Target, an MmcQ/YjbR family DNA-binding protein from Oscillospiraceae (possibly a single domain of it): MDFRSPDRDAVLNHAEEAFGDQPEYLWMKFPRDAVLRHRDNAKWYALVLEVPRCKVGLEGEGMVDILDVKCDPILIGSLLHERGFRPAYHMNKANWITILLDGSLPEDQVFDLLHLSFELTRKKR

Starting design, a 93-residue minibinder: MSEEEKSESEALYEAFKREFREAAKRAGDRASRIRAHRLAQELLEAAGLRPSIKEFFRKAFEEALEIEDPEERIERAEEVAGSYSRILERIRQ

Structure prediction before any mutation:
């Protein structure tokens, strides 16, 4: 049985390892909220945010980390039926989806969706 | 992506759409559903998508074929195939 789930550090480290990108911290009021964007076209492909659990439909008090990624609208509709996915927090719900970094999703799924978002937002070759 | 690779990918996609539509029309036909699932697997394998994305699509195609209403089944199948096509087109560029 092998169900490893990534935390925010794992996601950010993976982005650095795979894409060479460093996180950007754009909000003074939310210093842990990170943006990942392409260096050549400046488009955002991921946000790693710290949000209240109640804002993403989780029970209990406190905060949870989430990962927002861009995704195709039809695939989003299918994913929202699965555990660990929520309508996009903060970002456009038609083209973005929220991935919970709460232990509910395997690392492979999270990273593969991050890679998809990277590909969907990169400069055309 | 060369013109030859694009043409082959388009041909596979069109063949899949044709067979998936046939499976949708023939509600309860096990042979047609098996053929459609096989073509879906071939389509996803040829696409070069990352494993979890392939699995998400495989599940979406499977769920579409399980829709009871033939008209709804065809419509959903075309939506899932469209999503696949848009993603594949984008990542190849």
């Amino acid at each position: 049985m092998d169900f490893r789930s990534p935390d925010r550090d794992a996601v950010l480290n993976h982005a650095e390892e795979a894409f060479g990108d460093q996180p950007e911290y754009l909000w003074m009021k939310f210093p842990r909220d990170a943006v990942l964007r392409h260096r050549d076209n400046a488009k955002w492909y991921a946000l790693v945010l710290e949000v209240p659990r109640c804002k993403v439909g989780l029970e209990g008090e406190g905060m949870v980390d989430i990962l927002d990624v861009k995704c195709d609208p039809i695939l989003i509709g299918s994913l929202l039926h699965e555990r660990g996915f929520r309508p996009a927090y903060h970002m456009n719900k038609a083209n973005w989806i929220t991935i919970l970094l709460d232990g509910s999703l395997p690392e492979d799924q999270v990273f593969d969706l991050l890679h998809l978002s990277f590909e969907l937002t990169r400069k055309k070759r | 992506m060369s013109e030859e690779e694009k043409s082959e990918s388009e041909a596979l996609y069109e063949a899949f759409k044709r067979e998936f539509r046939e499976a949708a029309k023939r509600a309860g036909d096990r042979a047609s559903r098996i053929r459609a699932h096989r073509l879906a697997q071939e389509l996803l394998e040829a696409a070069g998508l990352r494993p979890s994305i392939k699995e998400f699509f495989r599940k979406a195609f499977e769920e579409a074929l399980e829709i009871e209403d033939p008209e709804e089944r065809i419509e959903r199948a075309e939506e899932v195939a469209g999503s696949y096509s848009r993603i594949l087109e984008r990542i190849r560029q």

The target's site combines a hydrophobic helical surface (Ile74, Leu75, Leu79, Leu113, Leu116, Leu120), acidic residues such as Asp72, Glu82 and Asp112, and a basic tail from Arg122 to Arg125. The binder meets it with helices 3 and 4 and the adjoining loops.

All structures are computed, and each effect reflects a predicted interface rather than a measurement. Changes are made to the binder, and each variant is compared with the parent, the best design so far.

## Variant 1

The model suggests that R50Y+S52A+S83R leaves affinity for the target far lower than before. No reliable placement emerges, so only the parent's contacts offer clues. Loop residue Arg50 forms a salt bridge with target Asp112, Ser52 in helix 3 hydrogen-bonds to the same aspartate, and Ser83 in helix 4 to target Asp72. Tyrosine lacks the charge, alanine lacks the hydroxyl, and arginine may be too long for the serine's place. The starting design stays the parent.

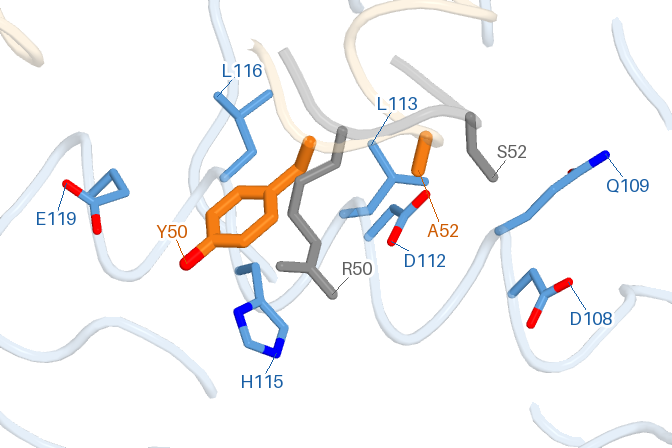
S52A and R50Y on the parent's pose near target Asp108, Asp112 and His115, with old side chains gray, new ones orange and target residues blue. Throughout, dashed lines are the polar contacts of just the one model drawn; the description keeps to bonds found in a majority of the models.

## Variant 2

Logged K59D+S83Y+Q93E. Predicted affinity for the target: much worsened. The binding mode becomes uncertain. Lys59 in helix 3 pairs with target Glu82, which aspartate would repel, and tyrosine may crowd target Asp72 and Ile74. Terminal Gln93 bonds to target Arg125 through the backbone, so its replacement is harder to interpret.

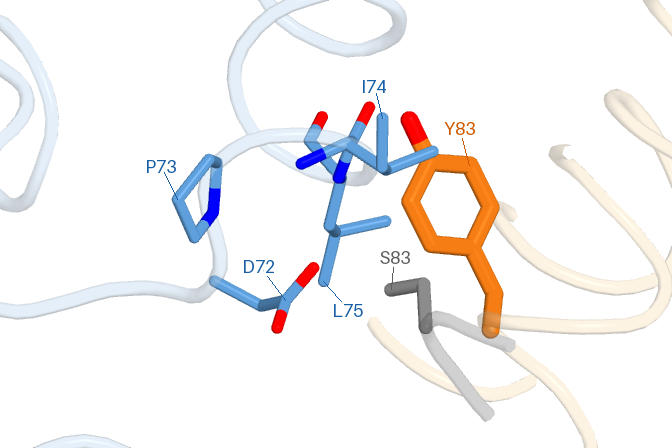
S83Y on the parent's pose beside target Asp72, Ile74 and Leu75.

## Variant 3

The R86Q+I91M variant's predicted engagement with the target fades sharply. The model cannot dock it convincingly. Both positions lie in helix 4, where Arg86 forms a salt bridge with target Asp72 and Ile91 rests against target Glu119. Neutral glutamine cannot supply that charge pairing, and the longer methionine may fit less well.

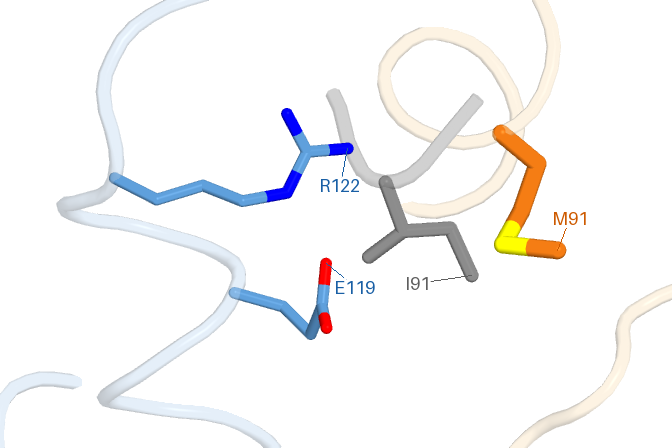
I91M on the parent's pose near target Glu119 and Arg122.

## Variant 4

Comment attached to I53V+R86F+I87L: seems to hurt predicted binding badly. Its position on the target is unresolved. In the parent, Ile53 of helix 3 nestles against target Leu113 and Leu116, and Ile87 of helix 4 reaches Leu116 too. The changes shorten one and reshape the other, while phenylalanine removes the salt bridge to target Asp72. Any of these could contribute.

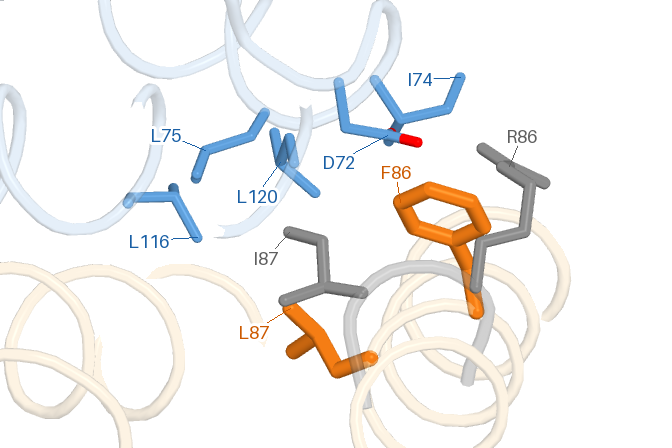
R86F and I87L on the parent's pose near target Asp72, Ile74 and Leu116.

## Variant 5

The model suggests that R50G+E79Y leaves affinity far below the parent's. No dependable complex is predicted. Glycine removes the side chain that lies along target His115 and pairs with target Asp112, and it may loosen the loop. In helix 4, tyrosine puts a bulky ring where Glu79 touches target Ile74.

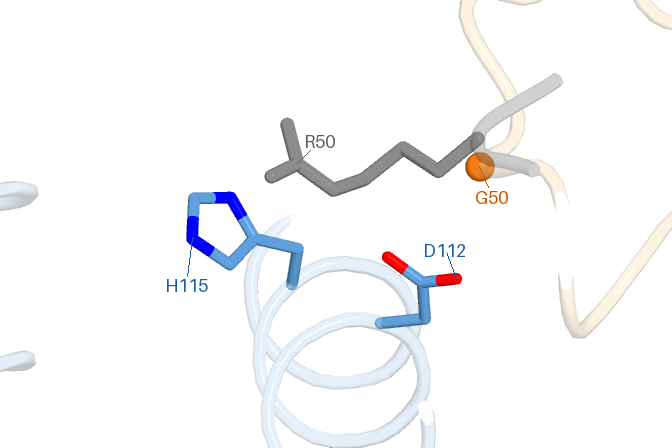
R50G with target Asp112 and His115.

## Variant 6

Logged F57L+R76M. Predicted affinity: greatly worsened. The model settles on no clear arrangement. Phe57 in helix 3 leans on target Leu75, and leucine may cover it less well than a ring does. Arg76 in helix 4 only grazes target Ile74 and Ser78, though its charge could matter near an acidic site.

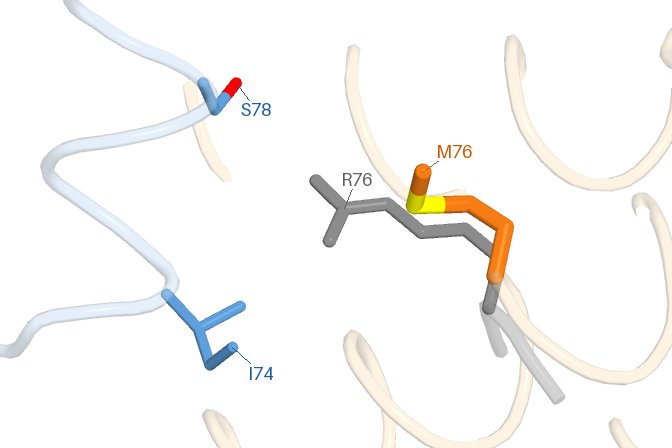
R76M on the parent's pose near target Ile74 and Ser78.

## Variant 7

The S52D+S83L variant's engagement likely fades steeply in the model. Its docking is ambiguous. Both serines donate hydrogen bonds, Ser52 to target Asp112 and the backbone of target Asp108, and Ser83 to target Asp72. Aspartate brings negative charge to an already acidic patch, while leucine adds bulk and has no side-chain donor.

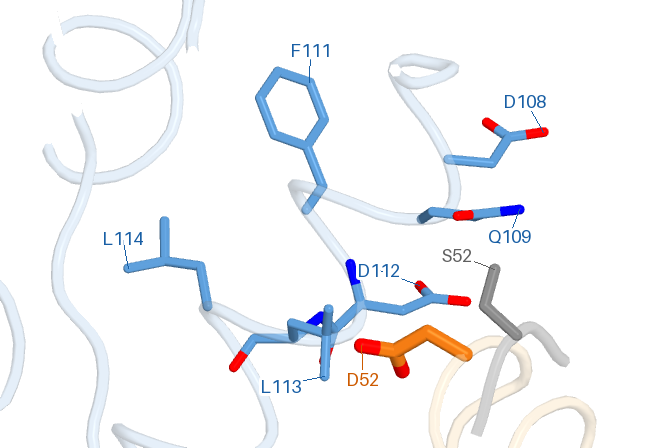
S52D on the parent's pose near target Asp108, Gln109 and Asp112.

## Variant 8

Comment attached to F56Q+R76N+I87K: seems to hurt predicted binding severely. No trustworthy pose results. Phe56 in helix 3 lies against target Leu79, Gln109 and Leu113, and Ile87 against target Leu116. Polar or charged replacements probably suit these largely greasy surfaces poorly. The peripheral Arg76 loses its charge as well.

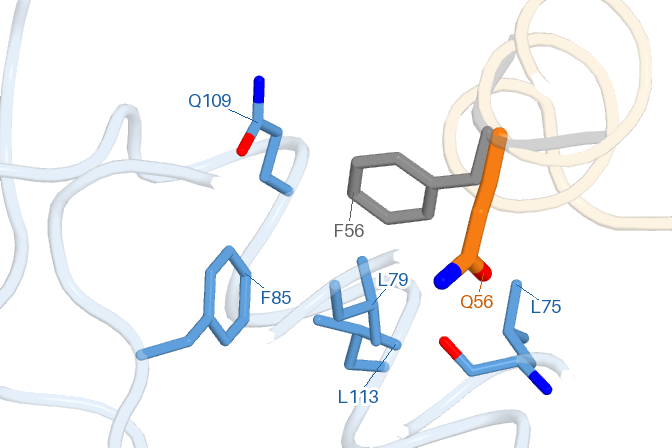
F56Q on the parent's pose among target Leu79, Phe85, Gln109 and Leu113.

## Variant 9

The model suggests that R76Y+R90T+I91W leaves affinity much lower than before. It finds no credible placement. Near the end of helix 4, Arg90 stretches along target Leu120 and Lys124 and hydrogen-bonds to the backbone of target Leu120 and Arg122. Threonine is probably too short for this, and the rings at binder positions 76 and 91 may be hard to accommodate.

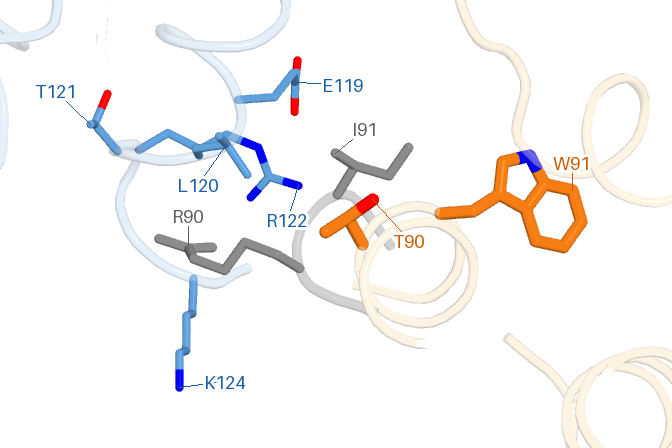
R90T and I91W on the parent's pose beside target Glu119, Leu120, Arg122 and Lys124.

## Variant 10

Logged K59H+Q93W. Predicted affinity: much worsened. Neither new residue keeps a consistent contact, so the salt bridge to target Glu82 and the backbone bond to target Arg125 disappear. Phe56 shifts from target Leu79 and Gln109 to target Leu75 and Ser78, and Ser52 loses its bond to target Asp108. Helix 3 appears to slip, perhaps because a mostly neutral histidine cannot tether it.

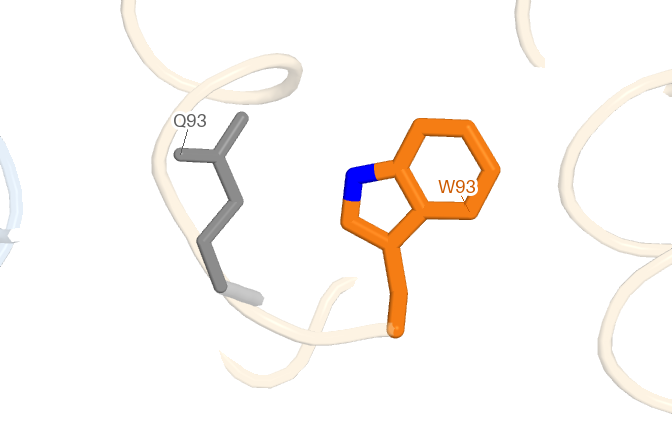
Q93W with the parent laid onto the variant's pose, and no target residue near enough to draw.

## Variant 11

The P51K+F56V+I87S variant's predicted engagement fades heavily. The complex is poorly defined. Valine and serine are much smaller than Phe56 and Ile87, and would probably leave gaps over target Leu79, Leu113 and Leu116. Pro51 only brushes target Asp112, but its rigidity may help shape the start of helix 3.

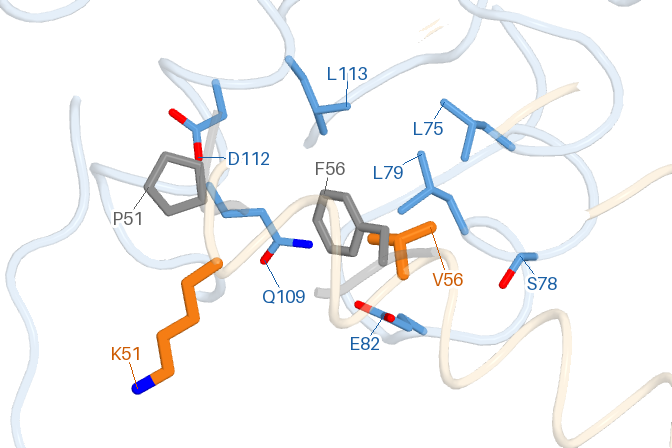
F56V and P51K near target Leu79, Gln109, Asp112 and Leu113.

## Variant 12

Comment attached to A60H+R86N+R90Q: seems to hurt predicted binding greatly. The model is unsure where the binder sits. Shorter, neutral amides replace the arginines that reach target Asp72 and the backbone around target Leu120, plausibly weakening both attachments of helix 4. Histidine also adds bulk in helix 3, where Ala60 skims target Ser78.

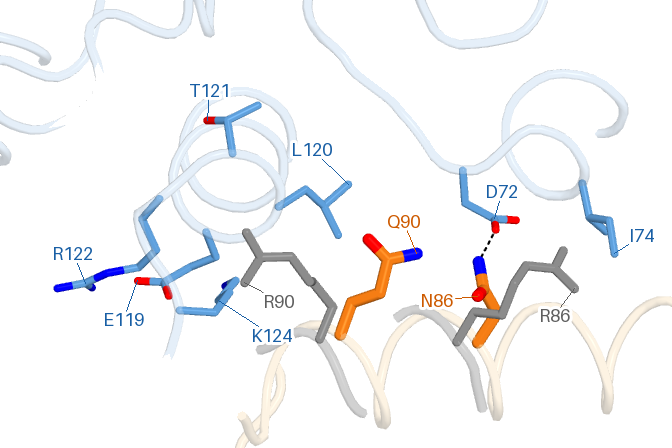
R90Q and R86N near target Asp72, Leu120 and Arg122.

## Variant 13

The model suggests that R76Q+R86N leaves affinity far lower than the parent's. Again the pose is unreliable. Arg76 has little direct contact, so losing the salt bridge from Arg86 to target Asp72 is the readier explanation. Both changes remove positive charge, however, and their effects cannot be separated.

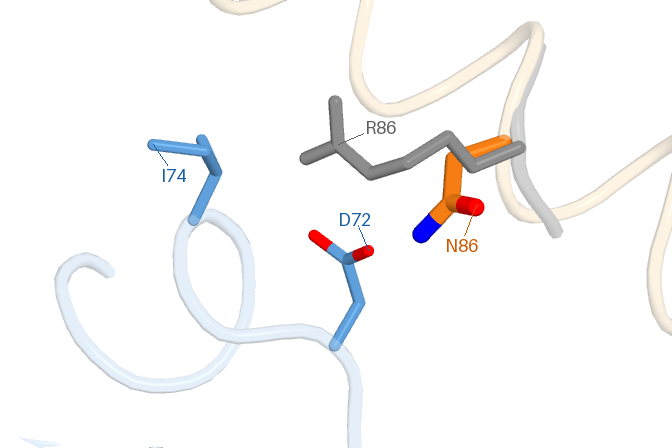
R86N on the parent's pose near target Asp72 and Ile74.

## Variant 14

Logged E79K+S83E. Predicted affinity: sharply worsened. Lys79 touches target Ile74 just as the glutamate does. Glu83 gains hydrogen bonds to the backbone of target Ile74 and Leu75, but presses its negative charge against target Asp72, the serine's former partner. Ile87 also loses contact with that aspartate. Repulsion may outweigh the new bonds.

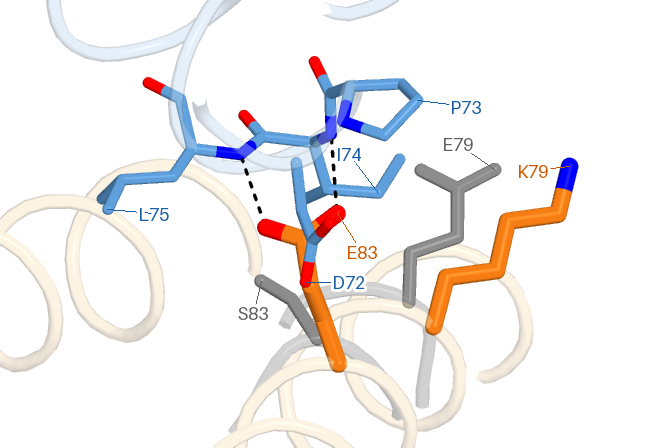
S83E and E79K beside target Asp72, Ile74 and Leu75.

## Variant 15

The P51F+F56V+A60S variant's engagement likely fades a great deal in the model. No firm placement emerges. All the changes fall in helix 3. Valine again removes the ring covering target Leu79 and Leu113, and neither phenylalanine near target Asp112 nor serine near target Ser78 appears to compensate.

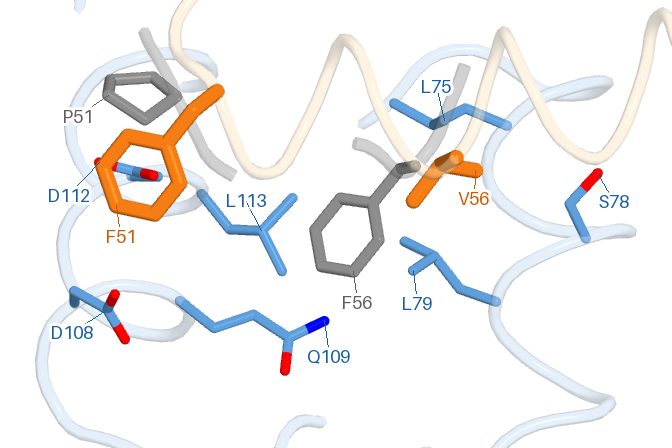
F56V and P51F near target Leu79, Asp112 and Leu113.

## Variant 16

Comment attached to S83F+R90D: seems to hurt predicted binding badly. The docking is again uncertain. Phenylalanine replaces the small hydroxyl that bonds to target Asp72. Aspartate might seem suited to the target's basic tail, but it lacks both the reach of Arg90 and its ability to donate hydrogen bonds to the backbone there.

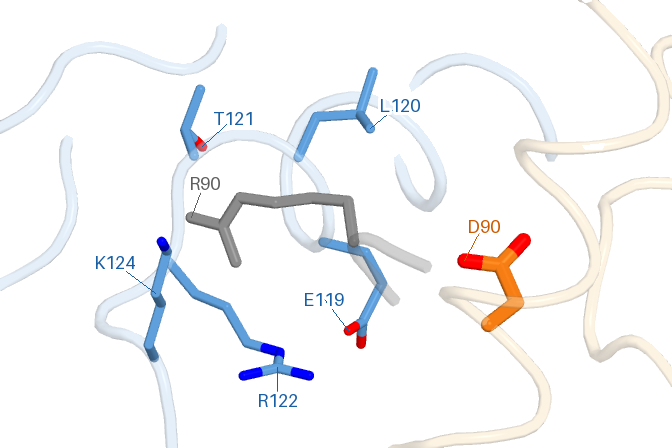
R90D on the parent's pose near target Glu119, Leu120, Arg122 and Lys124.

## Variant 17

The model suggests that F57Y+E63R+I87V leaves affinity higher than before. In helix 3, Glu63 sits near the like charge of target Glu82. Arg63 turns this into a salt bridge, hydrogen-bonds to target Ser78 and lies against target His81. Tyr57 keeps the ring's contact with target Leu75, while Val87 still touches target Asp72 but no longer Leu116. The charge reversal is the likeliest source of the gain, though it is not tested alone. This variant becomes the parent.

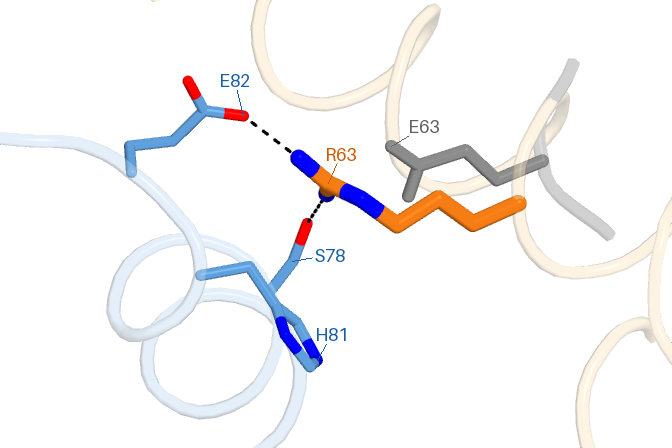
E63R with target Ser78, His81 and Glu82.

## Variant 18

Logged A77L+I91V. Predicted affinity: improved. Position 77 in helix 4 has no lasting target contact as either residue. Val91 keeps the isoleucine's contact with target Glu119 and its backbone hydrogen bond to target Arg122. Elsewhere, Phe56 gains contact with target Phe85, and Gln93 loses its backbone-to-backbone bond with target Arg125. A subtle reseating is possible, but the contacts do not clearly explain the gain. Both changes pass into the new parent.

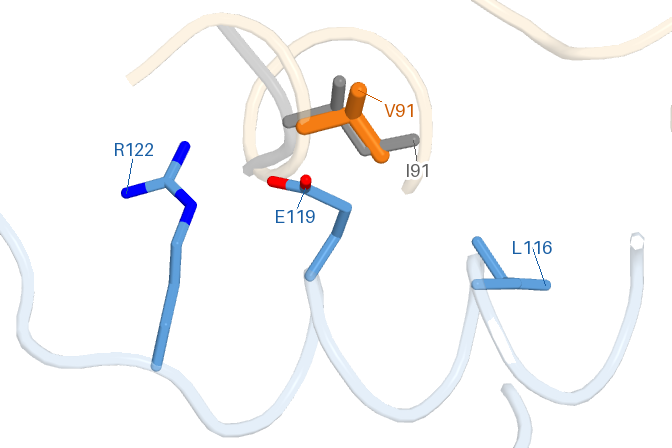
I91V near target Leu116, Glu119 and Arg122.

## Variant 19

The S52A+R90K variant's predicted engagement likely remains steady. Ala52 gives up the serine's side-chain hydrogen bonds but still touches target Gln109 and Asp112, and its backbone still bonds to that aspartate. Lys90 stays against target Leu120 and trades the arginine's hydrogen bonds for one from its own backbone to target Lys124. Arg63 gains a bond to the backbone of target Ser78, while Val91 loses its bond to target Arg122. In this parent, the Ser52 hydroxyl and the Arg90 guanidinium appear dispensable. Neither change is carried forward.

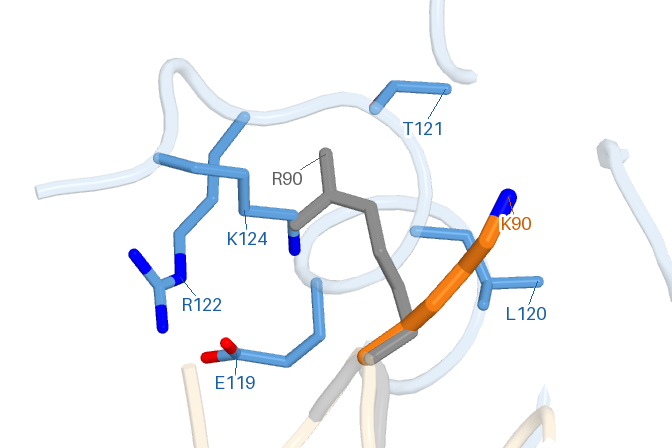
R90K near target Leu120, Arg122 and Lys124.

## Final design

Variant 18 is the best overall, adding F57Y+E63R+A77L+I87V+I91V to the starting design. Its interface is confidently modelled, and its predicted binding is better than at the start.

Final sequence: MSEEEKSESEALYEAFKREFREAAKRAGDRASRIRAHRLAQELLEAAGLRPSIKEFYRKAFERALEIEDPEERIERLEEVAGSYSRVLERVRQ

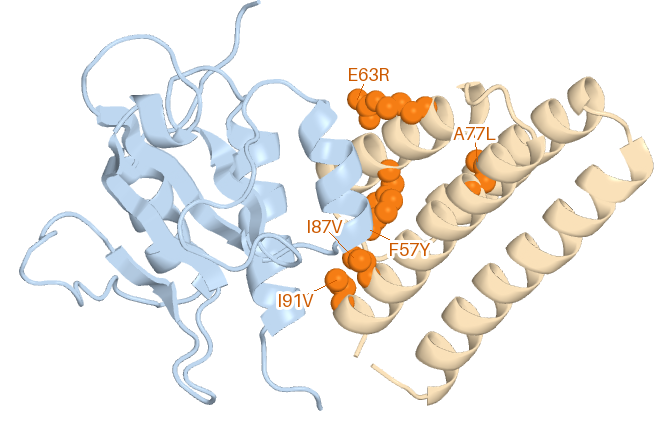
The final complex, with the target pale blue, the binder pale orange and the side chains that differ from the start as orange spheres.

## What the predictions favor

Every variant combines changes, so preferences at single positions are inferences.

The predictions favor a hydrophobic center on binder helix 3: Ile53 against target Leu113 and Leu116, Phe56 against target Leu79, Phe85 and Leu113, and an aromatic ring at position 57 over target Leu75. Around it they favor positive charges facing the target's acids, with Arg50 at Asp112, Lys59 and Arg63 at Glu82, and Arg86 at Asp72.

Small residues suit the close approaches: serine or alanine at binder position 52, and serine at 83, where every larger replacement belongs to a much poorer variant. Compact, beta-branched side chains suit binder positions 87 and 91, with valine at both in the best design. Position 90 appears to need a long arginine or lysine lying along target Leu120.

The predictions argue against placing acids beside target Asp72, Glu82 or Asp112, removing the salt bridges to them, shrinking the binder's aromatic residues or putting polar groups in place of Phe56, and adding bulk at binder positions 83 and 91.